Substitutions in an antibody Fv against a YdhG-like protein

The target is a YdhG-like domain-containing protein from Streptomycetaceae, and the sequence here may be a single domain of it.

Target sequence: MDRVQEYIDAIPPGHRPLFDRVSGLILKEFPQVSVALSYGMPTYRVGKRRLYIGVWWHGVSIYGWGTDRDGGFSARHPTLISGKATIRLRSMDMAAVTDDELRALIRAALTA

Starting Fv: VH: EVQLVQSGAEVKKPGASVKVSCKASGYTFTSYPMHWVRQAPGQGLEWIGGINPGSGNTFYRRKFQGRVTMTADTSTSTVYMELSSLRSEDTAVYYCARFDDDRRIFYYWGQGTLVTVSS VL: DVQVTQSPSSLSASVGDRVTITCRSSESVEEGNIGIYISWYLHKPGKAPQLLIYETSKRASGVPDRFSGSGSGTDFTLTISSLQPEDFATYYCQQENDAFATFGQGTKVEIK

In silico complex, binder last:
């Protein structure tokens, strides 16, 4: 059984569009990315770099982007940062963050 | 004052189902997820899953996927956990607990409901 | 699923003793991957669990200062600086992963 697909199939319908948006941007930017379940969530790996994409109560969370490797995301969206190193996106306001901002984050995090 | 009051003890036979209720008061019911945690005799705390009462969204520990259903009734501020296909290993005290997703903690707990599964 | 393992499983101690309990996460999430937050709970028979420590080191409201938490990476510690009669209980660490939670197996602190 593909554990990543099992996770995705269990995503609440209200959060699936946001998850697919983030996942789709990663796959488009890094077609060679490998995806496995790690730390209980889908993990996108390019070389030694990785992003964890999970689902929380109100949307999608993003982990693993590294200090200074977020393409300016934290500076632009300080209210979306939870704790030290978690971005929390809300499904009720998907337009709060643009695709260009997400692509910048993804490039910064996964480029060697 | 936040209070979580659970339904009373249950005795069930293997193969049956049990439905435990947790009535919440003292806060905005739809603002916090409600989780369920159990403790079998001689065992530790085991997380089962949770529900967002505002959306109806649920998340279950993989071990319970397919056997557990959590629902919420906003008109009575009550969460329900139903566990089916009961086995003797499901004998436990079941707790509801309010989850504060900002602090990532279970501060408020129900009093517990003993469910006994015996033939 | 992410696992957390406590050590020791049980211990015997006298009033006034310093007690240390450790908690280890099964997944390494240091350094820009994910920040782990560990909570600690006290549980006595016939009572609901009681929160002691959250966000690794912050005491919950009303918790005496003899309780302290520390740690990073995968290794976390609860310390009771001077054990009191009311502290004989089972202690649990808990790790949160967005909408998912995991408890350690518990550490029973018994009177010597």
């Amino acid at each position: 059984m593909d554990r990543v697909q099992e996770y995705i199939d269990a995503i609440p319908p209200g959060h699936r569009p946001l998850f697919d948006r983030v996942s789709g941007l990663i796959l488009k930017e890094f077609p060679q990315v490998s995806v496995a379940l790690s730390y209980g969530m889908p993990t996108y790996r390019v070389g030694k770099r990785r992003l964890y994409i999970g689902v929380w109560w109100h949307g999608v969370s993003i982990y693993g982007w590294g200090t200074d490797r977020d393409g300016g995301f934290s500076a632009r969206h300080p209210t979306l940062i939870s704790g030290k190193a978690t971005i929390r996106l809300r499904s009720m306001d998907m337009a709060a963050v643009t695709d260009d901002e997400l692509r910048a984050l993804i490039r910064a995090a996964l480029t060697a | 004052e936040v209070q979580l009051v659970q339904s009373g003890a249950e005795v069930k036979k293997p193969g049956a189902s049990v439905k435990v209720s947790c009535k919440a008061s003292g806060y905005t019911f739809t603002s916090y997820p409600m989780h369920w945690v159990r403790q079998a005799p001689g065992q530790g705390l085991e997380w089962i899953g949770g529900i967002n009462p505002g959306s109806g969204n649920t998340f279950y520990r993989r071990k319970f996927q397919g056997r557990v259903t959590m629902t919420a009734d906003t008109s009575t501020s009550t969460v329900y956990m139903e566990l089916s296909s009961l086995r003797s290993e499901d004998t436990a005290v079941y707790y509801c607990a309010r989850f504060d997703d900002d602090r990532r903690i279970f501060y408020y707990w129900g009093q517990g409901t003993l469910v006994t599964v015996s033939s | 699923d992410v696992q957390v393992t406590q050590s020791p499983s049980s211990l015997s101690a006298s009033v006034g003793d310093r007690v240390t309990i450790t908690c280890r996460s099964s997944e390494s999430v240091e350094e820009g991957n994910i920040g782990i937050y560990i909570s600690w709970y006290l549980h006595k028979p016939g009572k609901a669990p009681q929160l002691l420590i959250y966000e690794t080191s912050k005491r919950a409201s009303g918790v005496p200062d003899r309780f302290s938490g520390s740690g990073s990476g995968t290794d976390f510690t609860l310390t009771i600086s001077s054990l009191q009669p009311e502290d004989f209980a089972t202690y649990y660490c808990q790790q949160e992963n967005d909408a998912f939670a995991t408890f350690g197996q518990g550490t029973k602190v018994e009177i010597k």

The site includes aromatic loop residues Y39 and W57, strand residues V55 and Y63, and basic K84 and R88. Binder residues carry a VH or VL label, and unlabelled residues belong to the target. Numbering is sequential along each chain. All structures and outcomes are computed predictions, untested by experiment. Each mutant is compared with the baseline, the best design so far.

The first mutant is VH T58R + VL Y37T. VH T58 grazes P12, and VL Y37 hydrogen bonds to the K84 backbone. In the prediction, the pair seems strongly unfavorable to binding. No reliable pose emerges. Threonine may be too short to reach K84, but the two effects cannot be separated. The baseline stands.

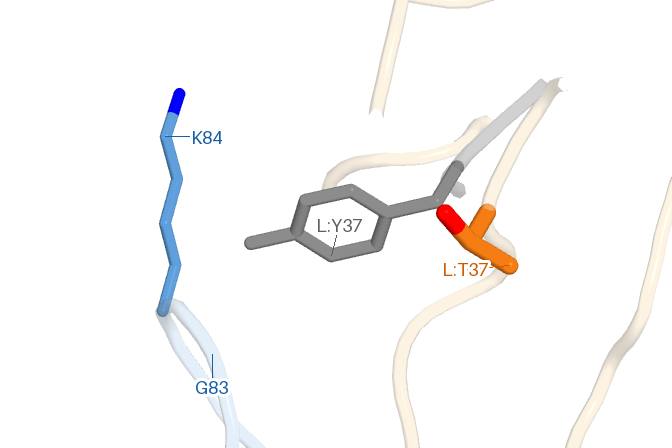
VL Y37T laid onto the baseline pose near G83 and K84, with the old side chain gray, the new one orange and target residues blue. Each close-up shows one of several predicted models, with close polar atoms joined by dashes; the text goes by what most predictions agree on, which may be fewer bonds.

The binder is next altered by VH N52G + VL D98I. VH N52 rests against W57, while VL D98 contacts V55, W56 and Y63 and hydrogen bonds to S61 and Y63. The predicted grip is loosened, and the pair is dropped. The pose is uncertain, though glycine has no side chain to offer W57, and isoleucine cannot make aspartate's hydrogen bonds.

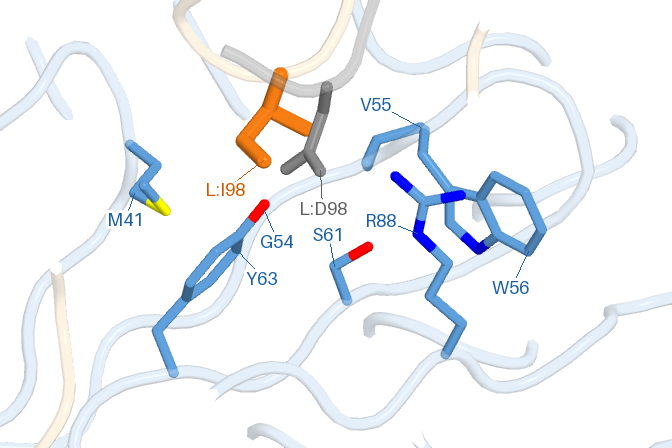
VL D98I among V55, W56, S61 and Y63.

VL N33D + VL A99E replaces an asparagine that brushes G64 and an alanine lying against W57. It greatly weakens predicted binding and is not kept. There is no dependable structure to read, but placing a larger, charged side chain against the tryptophan is a plausible cost.

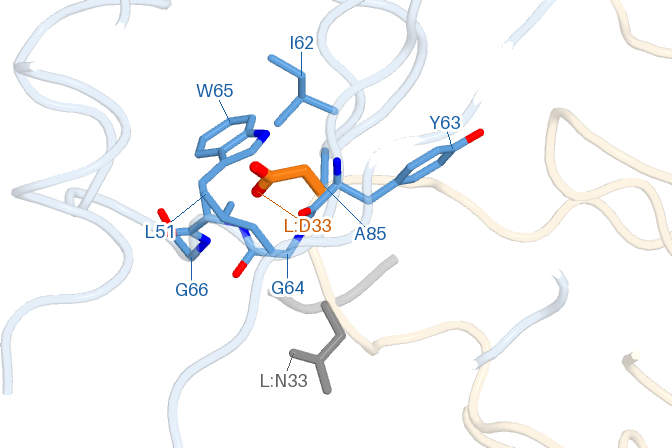
VL N33D laid onto the baseline pose near Y63, G64 and W65.

In VH T58Y + VH R104P, the outgoing threonine skims P12, and the arginine hydrogen bonds to S82 near the similarly charged R88. If we introduce the pair, we expect much looser binding, so the baseline holds. The Fv is not placed with confidence. Proline would lose the hydrogen bond and might distort CDR-H3.

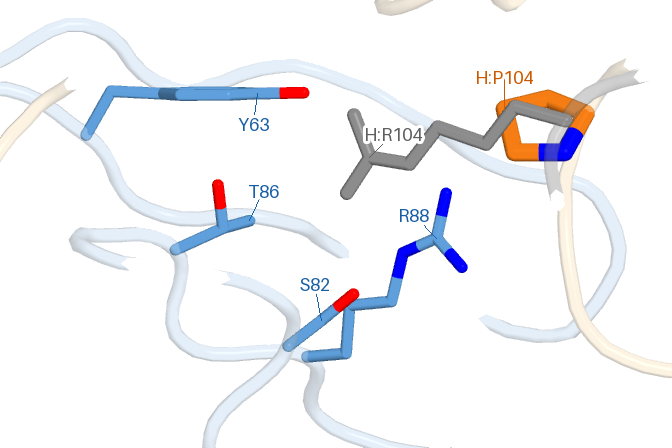
VH R104P laid onto the baseline pose beside Y63, S82, T86 and R88.

VH D101Q + VL E27Q neutralizes two acids. VH D101 hydrogen bonds to H58 and, through its backbone, to R88. VL E27 lies against Y39 and bonds to S38 and the Y39 backbone. This form is predicted to grip far less tightly and is set aside. Its contacts are unresolved, but losing negative charge may suit this partly basic site poorly.

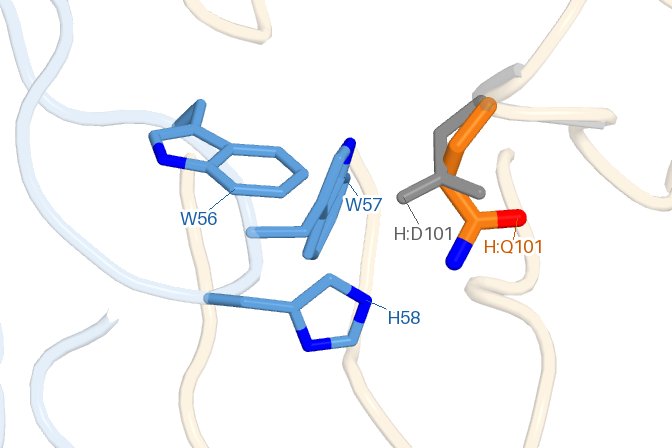
VH D101Q laid onto the baseline pose near W56, W57 and H58.

VL I36F + VL A99W enlarges an isoleucine at the edge of Y39 and the alanine against W57. Here is the call: predicted binding is sharply down, and the baseline remains. No trustworthy pose results. Since VH P33, VH H35, VH F59 and VH F99 already surround W57, there may be no room for another ring.

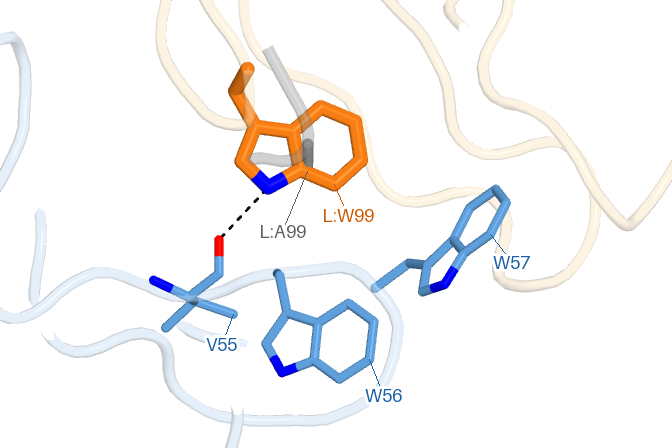
VL A99W with V55, W56 and W57.

VH T58A + VL D98I trims the threonine near P12 and replaces the aspartate bonded to S61 and Y63. Placed in the baseline, it seems unfavorable to predicted binding and is discarded. The geometry is again uncertain. Two weaker mutants now share VL D98I, which suggests, without isolating it, that polarity matters there.

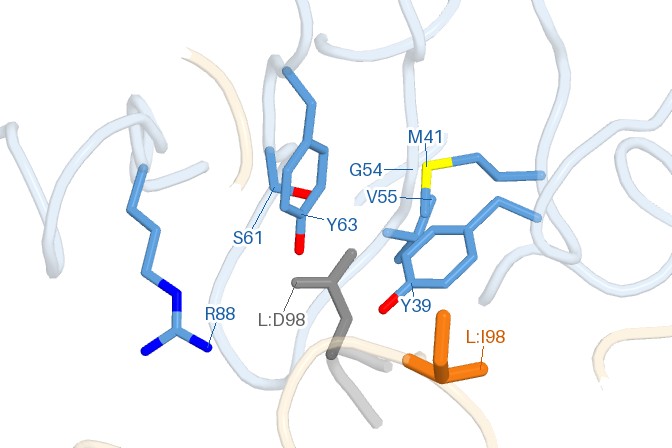
VL D98I laid onto the baseline pose near M41, V55, S61 and Y63.

The binder is then altered by VH R104K + VL G32R. VH R104 bonds to S82, and VL G32 shares a backbone hydrogen bond with G64. The modelled grip is greatly loosened, and neither substitution stays. With no settled pose, reasons are tentative: lysine has fewer hydrogen bond donors than arginine, and CDR-L1 may need glycine's small size or flexibility.

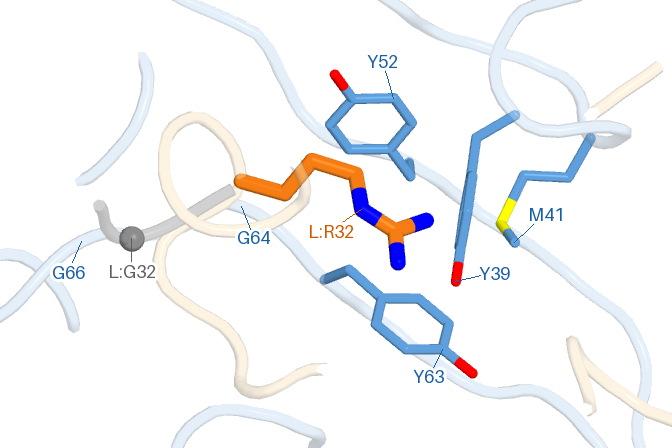
VL G32R laid onto the baseline pose near Y39, Y52, Y63 and G64.

VH N52D + VL N33D turns two asparagines, one against W57 and one brushing G64, into acids of similar shape. It greatly improves predicted binding and becomes the baseline. VH D52 still contacts W57, VL D33 forms a salt bridge with K84, and VL I36 settles against Y39. The charge pair is a likely contributor, although neither substitution is tested alone. The earlier loss with VL N33D + VL A99E now points more toward the glutamate.

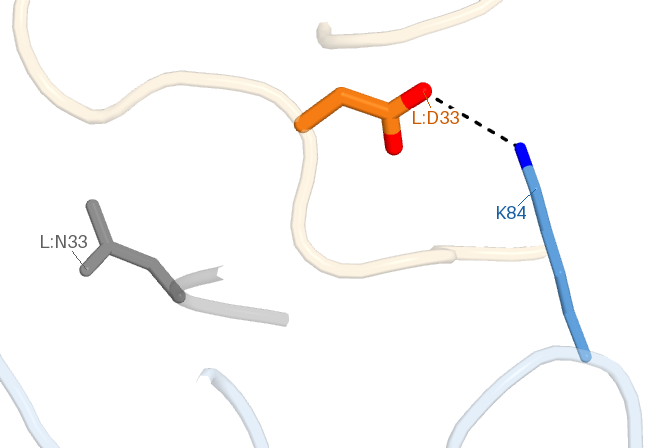
VL N33D and K84, with the previous binder laid onto the new pose.

VH R104Y + VL N97S replaces the arginine bonded to S82 and an asparagine now only just reaching Y39. If we introduce both, we expect much looser binding, and the baseline is unchanged. No clear pose explains the result. Every replacement of VH R104 so far accompanies a loss, so its hydrogen bonding may outweigh repulsion from R88.

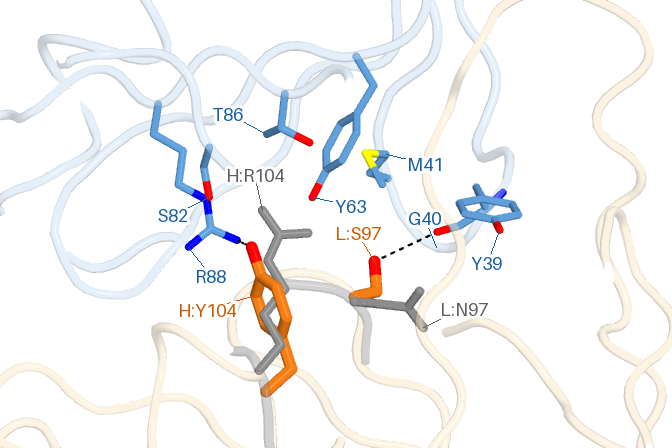
VH R104Y + VL N97S with Y39, Y63, S82, T86 and R88.

VL D33L + VL D98W puts hydrophobic side chains in place of the aspartate paired with K84 and the one bonded to S61 and Y63. This form is computed to grip far less tightly and is dropped. Its placement is unreliable, but leucine cannot keep the salt bridge, and tryptophan may crowd the strands.

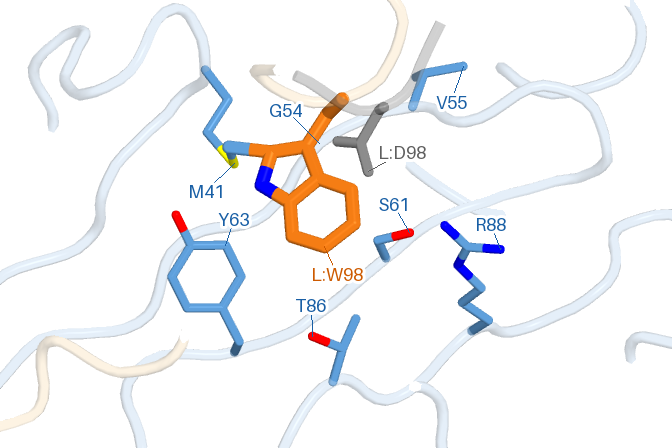
VL D98W among M41, V55, S61, Y63 and R88.

VL E30D + VL D98I shortens a glutamate whose backbone bonds to R50 and again removes the aspartate at S61 and Y63. The call is that predicted binding is far down, so the baseline stays. VL D30 has no lasting target contact, and VL I98 touches M41 and Y63 without hydrogen bonding. A new salt bridge from VH D102 to R88 apparently cannot offset those losses.

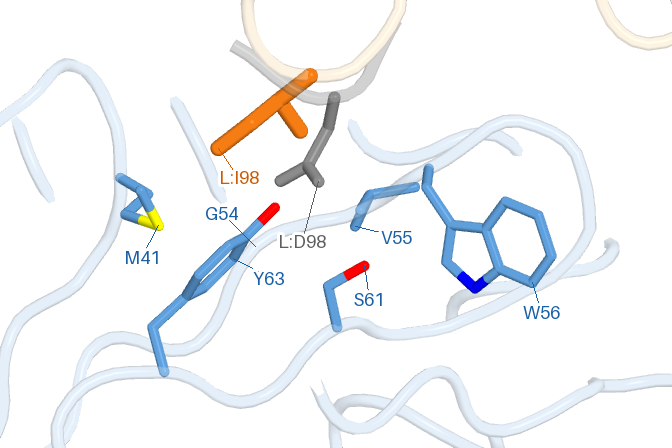
VL D98I with M41, V55, W56, S61 and Y63.

VL I34V + VL D98V changes an isoleucine nestled against Y39, Y52 and Y63, along with the same aspartate. In the baseline, the pair seems unfavorable to predicted binding and is not retained. VL V34 keeps those tyrosines, and VL V98 contacts M41, G54, V55, W56 and Y63. The VL S28 backbone gains a bond to Y39, while VL E31 loses its salt bridge with R50. Broader nonpolar contact probably fails to repay the missing polar interactions.

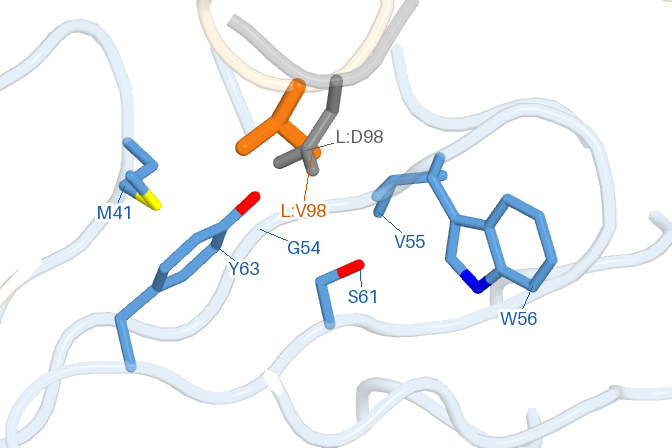
VL D98V with M41, G54, V55, W56, S61 and Y63.

The binder is altered by VL D98S + VL F100Y. The aspartate bonds to S61 and Y63, while the phenylalanine has no consistent target contact. The predicted grip is tightened, and both substitutions enter the baseline. VL S98 touches M41 and hydrogen bonds to Y7 and the V55 backbone. VL Y100 lightly brushes Y7 and A10, and VH R62 gains contact with E6. Serine may preserve hydrogen bonding without the cost of burying a charge, though the tyrosine could also contribute.

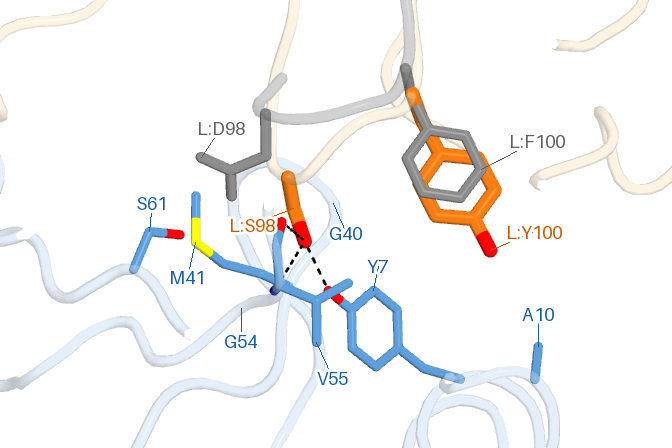
VL D98S + VL F100Y with Y7, A10, M41 and V55.

The best design overall carries VH N52D + VL N33D + VL D98S + VL F100Y. It is predicted to bind far better than the starting Fv, with moderate confidence in the interface.

Final Fv: VH: EVQLVQSGAEVKKPGASVKVSCKASGYTFTSYPMHWVRQAPGQGLEWIGGIDPGSGNTFYRRKFQGRVTMTADTSTSTVYMELSSLRSEDTAVYYCARFDDDRRIFYYWGQGTLVTVSS VL: DVQVTQSPSSLSASVGDRVTITCRSSESVEEGDIGIYISWYLHKPGKAPQLLIYETSKRASGVPDRFSGSGSGTDFTLTISSLQPEDFATYYCQQENSAYATFGQGTKVEIK

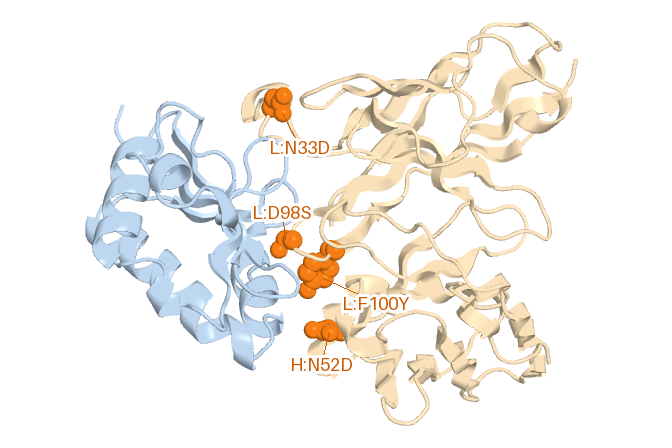
The final complex, with the target pale blue, the binder pale orange and side chains that differ from the start as orange spheres.

The predictions favor a binder that encloses both aromatic loop residues. W57 is held by VH P33, VH H35, VH D52, VH F59, VH F99 and the small VL A99. Y39 meets the aliphatic VL V2, VL I34 and VL I36. Acids answer the target's basic residues, with VL E31 at R45 and R50, VH D102 at R88, and VL D33 near K84, although that last salt bridge is not evident in the final model. VL position 98 appears to suit a small polar side chain, and VH R104 supplies hydrogen bonds to Y63, S82 and T86.

The predictions disfavor hydrophobic residues at VL 98, bulk or charge at VL 99, and replacing VH R104. On thinner evidence, they favor keeping VL G32, VL Y37, VL E27 and VH D101. Because every mutant pairs two substitutions, each single-position preference remains an inference.